The target is ferrous iron transport protein A from Anaerococcus: MNLNQLEPGESARILGFSDDFSMKRRLQDLGFVRGIDIKCLFKSPMKDPKAYLIMKTIIAIRNKDARGVLIKKEDKL

The starting binder is a nanobody, numbered sequentially along its chain: QVQLVESGGGLVQTGDSLRLSCAASGRTSGIEVVGWFRQAPGKERELVAAIFWSGPSAYYADFAKGRFTISRDNAKNMLYLRMSSLKPEDTAVYYCAARLPYDSSYPPGDLAYWGQGTQVTVSS

In silico complex, binder last:
Amino acid sequence: MNLNQLEPGESARILGFSDDFSMKRRLQDLGFVRGIDIKCLFKSPMKDPKAYLIMKTIIAIRNKDARGVLIKKEDKL
Amino acid sequence: QVQLVESGGGLVQTGDSLRLSCAASGRTSGIEVVGWFRQAPGKERELVAAIFWSGPSAYYADFAKGRFTISRDNAKNMLYLRMSSLKPEDTAVYYCAARLPYDSSYPPGDLAYWGQGTQVTVSS
């Protein structure tokens, strides 16, 4: 599953990136690496982008770019 | 780039209210999401509340729900945090943060901006 499928309030662990994802290196430099936890916080009123909490900071990511981030959704409790 | 300056911190009593302000200046046109974080001594920095600059969607951490309100005044480039029903556990340095969206069209560089912090101390 990909990061764009993560809904507000849900958490996931980063698995990697889809093949040929052009922003891979840039996101890795920001801490988007395998095994790091990420949480979807809320959506823009236009539903694009969404805001995420990762590495104790907040980042907005456009839906098109979030599709290139592969995740494993975490169950709460 | 973008400069953020917090104000409004201070010493208050349990149950009091306080409003924090954050003035944004510089190249603010690209800011997408802004928020408040806090860090108590010996603890990790934690998200308090966040809002899209375009509004009105907001997020609150569980400890802030029902007590804190984030708001912005885009005409003045101001971000606010109104805190009510303050508790000693709310004692921390409060930081304003802003982030440009991550977009393949932007060159690599600093995408996150932090203020210097303002101290809030809540006595019992």
């Amino acid at each position: 599953m990909n990061l764009n499928q993560l809904e507000p309030g849900e958490s996931a662990r980063i698995l990697g990136f889809s093949d040929d994802f052009s922003m891979k290196r840039r996101l890795q430099d920001l801490g988007f690496v395998r095994g790091i936890d990420i949480k979807c916080l809320f959506k823009s009123p236009m539903k694009d982008p969404k805001a995420y909490l990762i590495m104790k900071t907040i980042i907005a990511i456009r839906n098109k770019d979030a599709r290139g981030v592969l995740i494993k959704k975490e169950d709460k409790l | 780039q973008v400069q953020l300056v917090e104000s409004g911190g201070g010493l208050v009593q349990t149950g009091d209210s306080l409003r924090l302000s954050c003035a944004a200046s510089g190249r603010t046109s690209g800011i997408e999401v802004v928020g408040w974080f806090r860090q108590a001594p010996g603890k990790e920095r934690e998200l308090v509340a966040a809002i899209f600059w375009s509004g009105p969607s907001a997020y609150y951490a569980d400890f802030a729900k029902g007590r804190f309100t984030i708001s912005r005044d885009n005409a003045k480039n101001m971000l606010y945090l109104r805190m009510s029903s303050l508790k000693p556990e709310d004692t921390a340095v409060y930081y304003c943060a802003a982030r440009l969206p991550y977009d393949s069209s932007y060159p690599p560089g600093d995408l996150a901006y932090w203020g210097q912090g303002t101290q809030v101390t809540v006595s019992s």

All structures and effects described here come from computer predictions, and none is measured.

## Round 1: CDR3

The starting design is the incumbent, the best so far. Its P101 only grazes target A60. Is any binding penalty predicted from P101F?

Prediction: None, and no bonus either, so the incumbent stays. F101 rests against target R62, but binder S104 loses contact with target M23. The gain and the loss may offset each other.

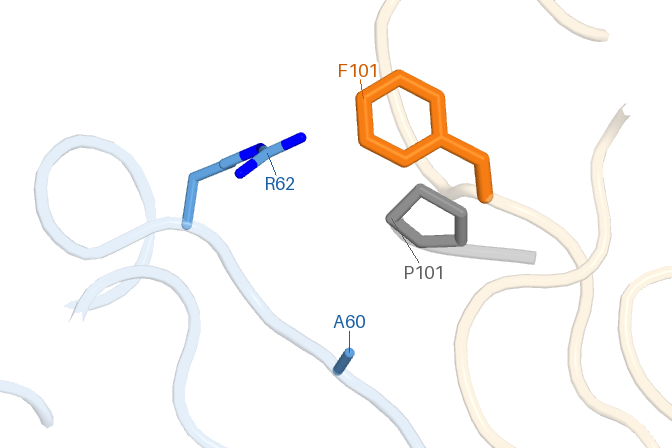
P101F near target A60 and R62, with the old side chain gray, the new one orange and target residues blue. Here and below, any dashes link polar atoms that lie close in one sampled model; only those that persist from model to model count as bonds in the text.

## Round 2: All three CDRs

Binder V33 packs against target I58. Binder S57 touches target F42 and hydrogen-bonds to the K43 backbone, while binder R99 bonds to the target's I58 backbone and touches I59. True or false: V33R/S57E/R99H is expected to cost some binding.

Prediction: True, binding is lost, and the incumbent stays. The complex cannot be modelled reliably, so the new contacts are unknown. Charges beside hydrophobic I58 and F42 could be costly, but no single change can be blamed.

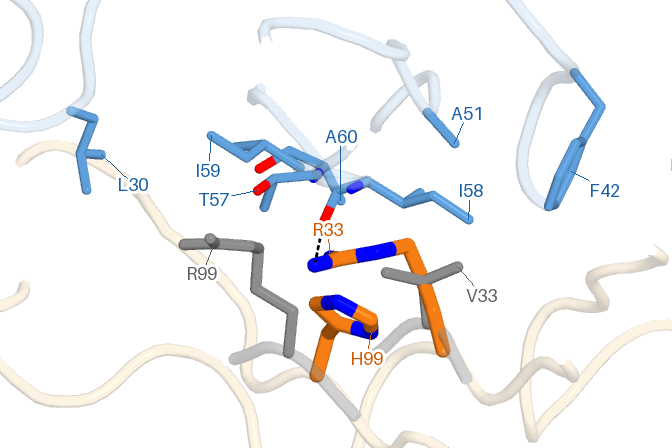
V33R and R99H near target F42, I58, I59 and A60.

## Round 3: CDR2

Binder F52 lies against target F42, K43, S44, P49, K50 and A51, with binder S57 alongside at F42 and K43. Does F52W/S57F improve predicted binding?

Prediction: No, binding stays about the same, and neither change is kept. W52 additionally reaches target P45 and A60 and bonds to the K43 backbone. F57 gives up serine's bond to that backbone and touches only P45. The larger rings seem to redistribute contacts without improving the fit.

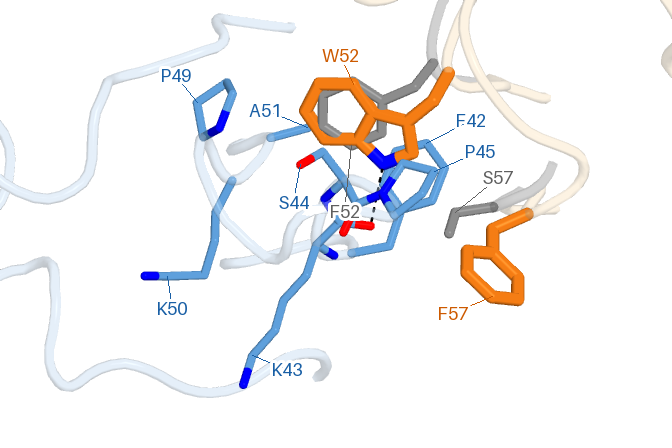
F52W and S57F near target F42, K43, P45 and P49.

## Round 4: All three CDRs

Binder V33 contacts target I58, binder F52 covers the patch around target F42, and binder S104 touches target M23. What does V33S/F52W/S104G do to modelled binding?

Prediction: It impairs binding, and the incumbent stands. No dependable binding arrangement emerges. W52 is tolerated in round 3, so suspicion falls on the polar serine at 33 or the flexible glycine at 104, though neither is tested alone.

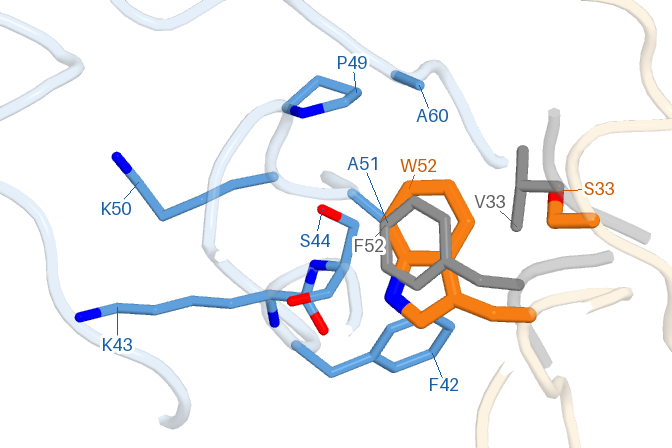
F52W and V33S near target F42, P49, A51 and A60.

## Round 5: CDR3

Binder Y102 packs against M23, R26 and L27 on a target helix, and its backbone bonds to that of target A60. If only predicted improvements are worth making, does Y102L qualify?

Prediction: It qualifies; binding rises sharply, and this becomes the incumbent. L102 keeps target M23 and L27, reaches I61, and trades the A60 bond for one from its backbone to R26. A compact hydrophobic side chain probably fits between helix and strand better than tyrosine's long, polar-tipped ring.

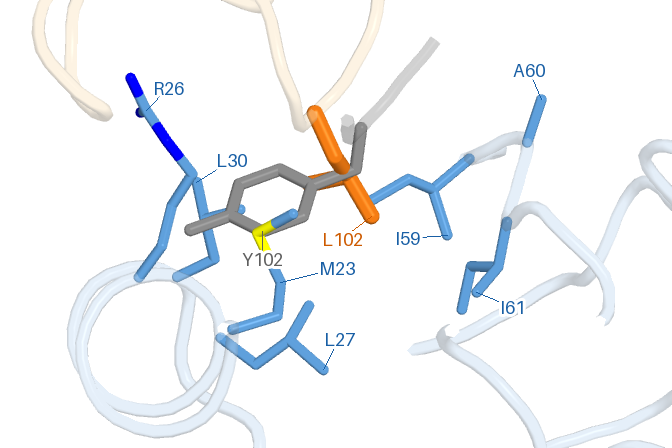
Y102L near target M23, R26, L27 and I61.

## Round 6: CDR2 and CDR3

Binder F52 spans the target's F42 patch and now reaches A60. Binder R99 contacts target I58 and I59, and the backbone of binder Y106 bonds to target R26. Is F52L/R99L/Y106R predicted to bind more tightly than the incumbent?

Prediction: No, about as tightly, so nothing carries forward. L52 retains only target F42, L99 leans on I58, and R106 finds no stable partner. The binder shifts, gaining hydrogen bonds to target S44 and K56, which may compensate for the lost packing.

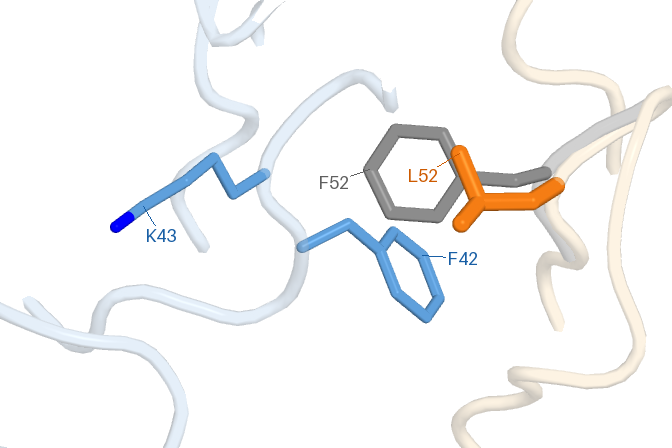
F52L near target F42 and K43, with the old binder overlaid on the new pose.

## Round 7: CDR3

Binder R99 hydrogen-bonds to the backbone of target I58 and lies against I59. Is any penalty expected from R99S?

Prediction: None; it brings a bonus and joins Y102L in the incumbent. S99 keeps the bond to I58. Binder V33 now touches target I59, and framework F37 reaches target L53 and K56. Serine apparently supplies the useful bond while leaving room for its neighbors to settle closer.

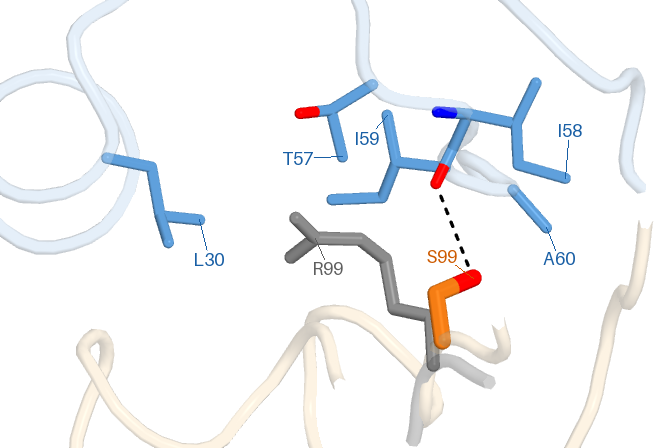
R99S near target T57, I58 and I59.

## Round 8: CDR3

Binder L102 nestles against target M23, L27 and I61, binder P107 skims target R26, and binder L111 contacts target L30. True or false: L102D/P107I/L111V would weaken predicted binding.

Prediction: True, much binding is lost, and the incumbent holds. D102 keeps the backbone bond to target R26 but none of leucine's packing. I107 and V111 touch much what their predecessors do. A carboxylate at a hydrophobic site is the likeliest cause, although it is not isolated.

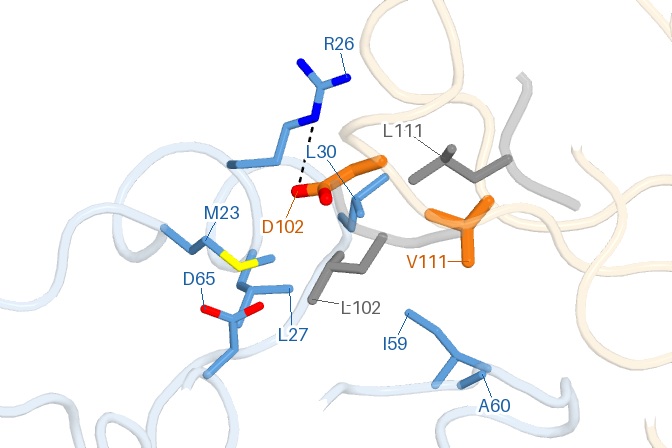
L102D and L111V near target M23, R26, L27 and L30.

## Round 9: CDR3

Binder P101 has no lasting target contact, the backbone of binder Y106 bonds to target R26, and binder L111 rests on target L30. Does P101F/Y106G/L111N make for better modelled binding?

Prediction: Yes, binding goes up, and all three changes enter the incumbent. F101 meets target R62, G106 only brushes R26, and N111 bonds to R26 while still touching L30. The backbone of binder G109 also bonds to R26, as those of 102, 104 and 106 let go. This rearrangement may explain the gain. P101F alone is neutral in round 1, but here the credit cannot be divided.

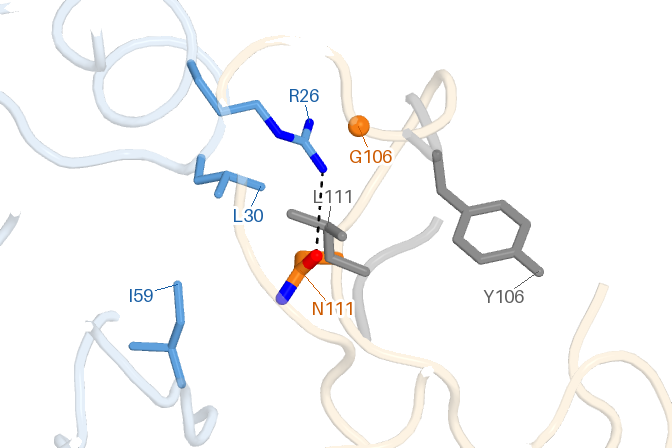
L111N and Y106G near target R26, L30 and I59.

## Round 10: CDR1

Binder V33 now touches target F42, I58 and A60. What is the expected effect of V33I on binding?

Prediction: It leaves binding essentially unchanged, so valine stays. I33 keeps target F42 and I58 but not A60, and binder E32 loses its salt bridge to target R62. The extra carbon seems to find no additional surface to cover.

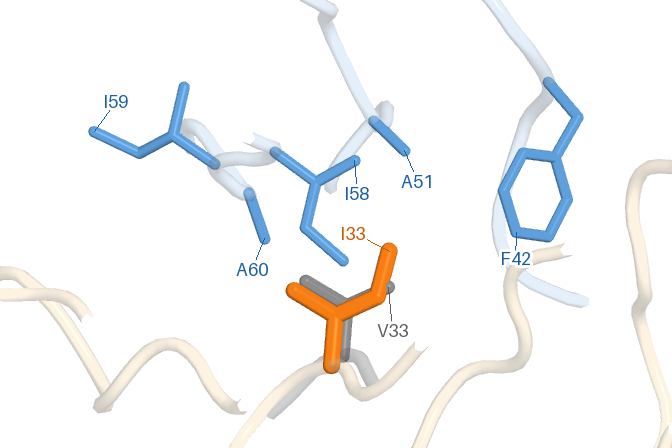
V33I near target F42, I58 and A60.

## Round 11: CDR2 and CDR3

Binder F52 covers target F42 through S44 and P49 through A51. Binder N111 bonds to target R26 and touches L30. With a budget only for predicted gains, does F52L/N111P make the cut?

Prediction: It does not; binding falls steeply, and both changes are dropped. L52 reaches only target F42 and S44, while P111 keeps L30 but loses the R26 bond. Since L52 is tolerated in the shifted pose of round 6, either proline or the combination may be responsible.

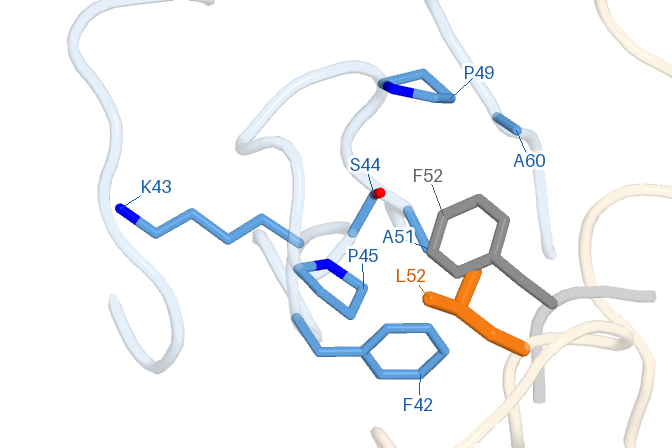
F52L near target F42, S44, P49 and A51.

## Round 12: CDR2 and CDR3

Binder Y59 lies on target L41 and F42. Binder N111 and the backbone of binder G109 both bond to target R26, and N111 also touches L30. Is Y59T/G109A/N111S expected to bind more tightly than the incumbent?

Prediction: No, far less tightly, so the incumbent remains. T59 keeps only target F42, A109 hardly reaches R26, and S111 has no steady contact. Binder S99 also loses its bond to target I58. Weakening several anchors together plausibly accounts for the drop.

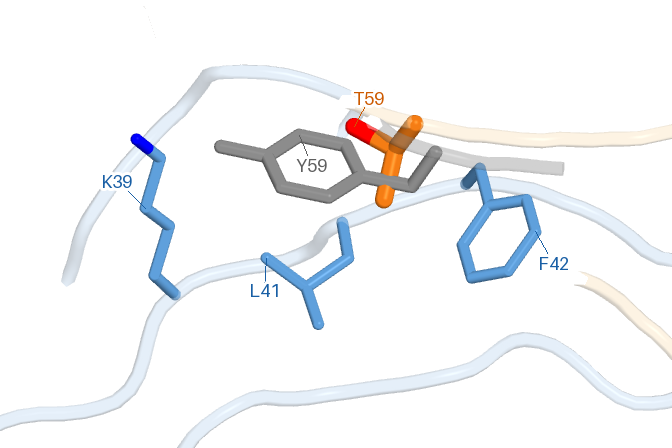
Y59T near target K39, L41 and F42.

## Round 13: CDR1

Binder E32 forms a salt bridge with target R62. Does E32Y carry a predicted penalty?

Prediction: Yes, a large one, and glutamate stays. Y32 packs against target P49 and A60, while binder V33 loses A60 and binder F52 loses P49. The salt bridge is gone, but it also disappears harmlessly in round 10, so the bulky ring crowding its neighbors may matter too.

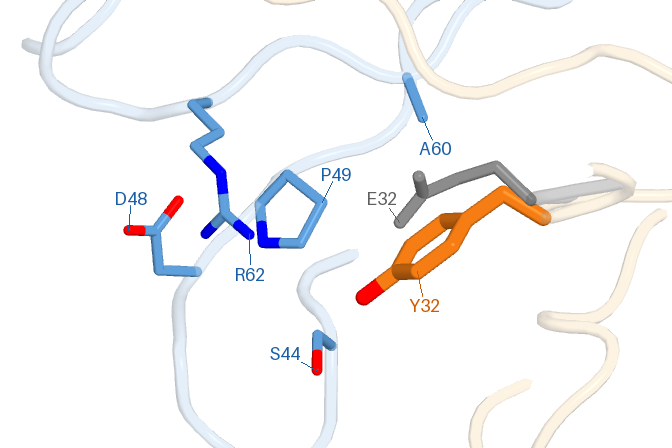
E32Y near target P49, A60 and R62.

## Round 14: CDR2

Binder P56 rests against P45 in a target loop. True or false: P56D would reduce modelled binding.

Prediction: False; binding is retained but not improved, so proline stays. D56 makes only a glancing contact with target P45. This position probably lies at the rim, where a charge can face water.

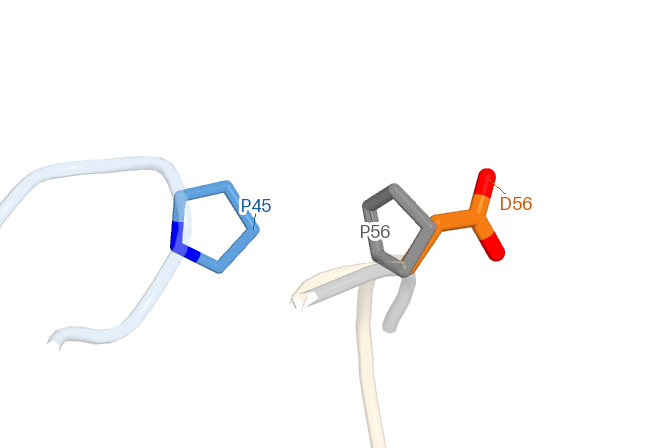
P56D near target P45.

## Round 15: CDR1 and CDR3

Binder V33 contacts target F42, I58 and A60, while binder D103 is only just in reach of target M23 and R26. Does V33L/D103S improve predicted binding?

Prediction: Yes, binding goes up, and the pair joins the incumbent. L33 keeps valine's partners and adds target A51 and I59, whereas S103 remains marginal. Leucine, branching farther from the backbone than valine or isoleucine, may fill this hydrophobic patch better. Removing the charge at 103 could also contribute.

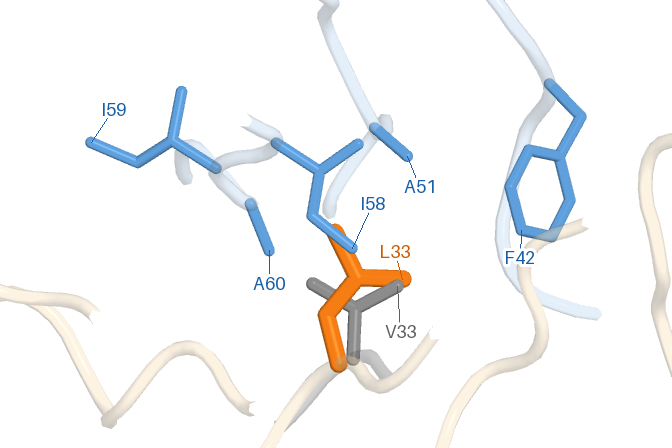
V33L near target F42, A51, I58, I59 and A60.

## Round 16: CDR2 and CDR3

Binder A50 touches target F42, binder S99 bonds to the target's I58 backbone, and binder P107 grazes target R26. What does A50P/S99L/P107M do to expected binding?

Prediction: It severely impairs binding, and the incumbent stays. P50 adds target I58, L99 swaps its hydrogen bond for packing, and M107 finds no lasting contact. Framework F37 loses target L53 and K56, its gains from round 7. Bulk at 99 may undo that closer fit, and proline may distort the binder's strand at 50.

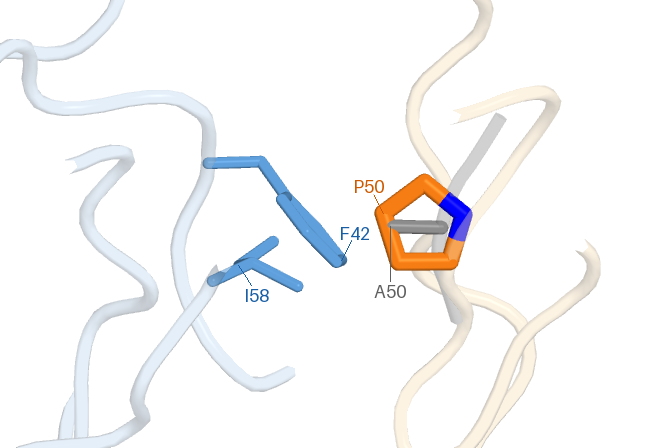
A50P near target F42 and I58.

## What the predictions favor

The best design carries V33L/R99S/P101F/Y102L/D103S/Y106G/L111N and is predicted to bind far better than the start: QVQLVESGGGLVQTGDSLRLSCAASGRTSGIELVGWFRQAPGKERELVAAIFWSGPSAYYADFAKGRFTISRDNAKNMLYLRMSSLKPEDTAVYYCAASLFLSSSGPPGDNAYWGQGTQVTVSS

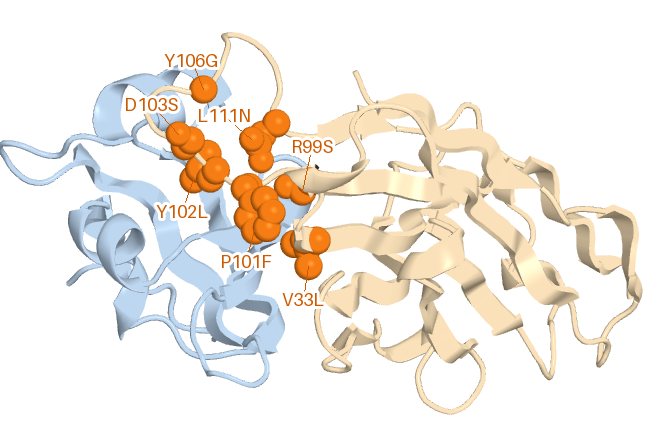
The final complex, with the target pale blue, the binder pale orange and side chains that differ from the start shown as orange spheres.

The predictions favor well-fitted hydrophobic side chains against the target's strands and helix. Leucine at binder 102, against target M23 and I59 in the final model, gives the largest gain from a single change. Leucine at binder 33 spans target F42, A51 and I58 through A60. Binder aromatics F52 and Y59 cover the area around target F42, and framework F37 covers L53 and K56 through I58.

Small binder residues supply the favored hydrogen bonds: S99 to the target's I58 backbone, S57 to its K43 backbone, and G109, through its own backbone, to R26. Binder N111 sits against target L30, while binder E32 and E44 pair with target R62 and K56.

The models argue against tyrosine at binder 32 and favor serine over arginine at 99. With less certainty, because the changes come in groups, they disfavor charged or polar residues at 33, aspartate at 102, proline at 50 or 111, and trimming Y59 and N111. Extra contacts alone bring no reliable predicted gain, as the larger rings at 52 and 57 show.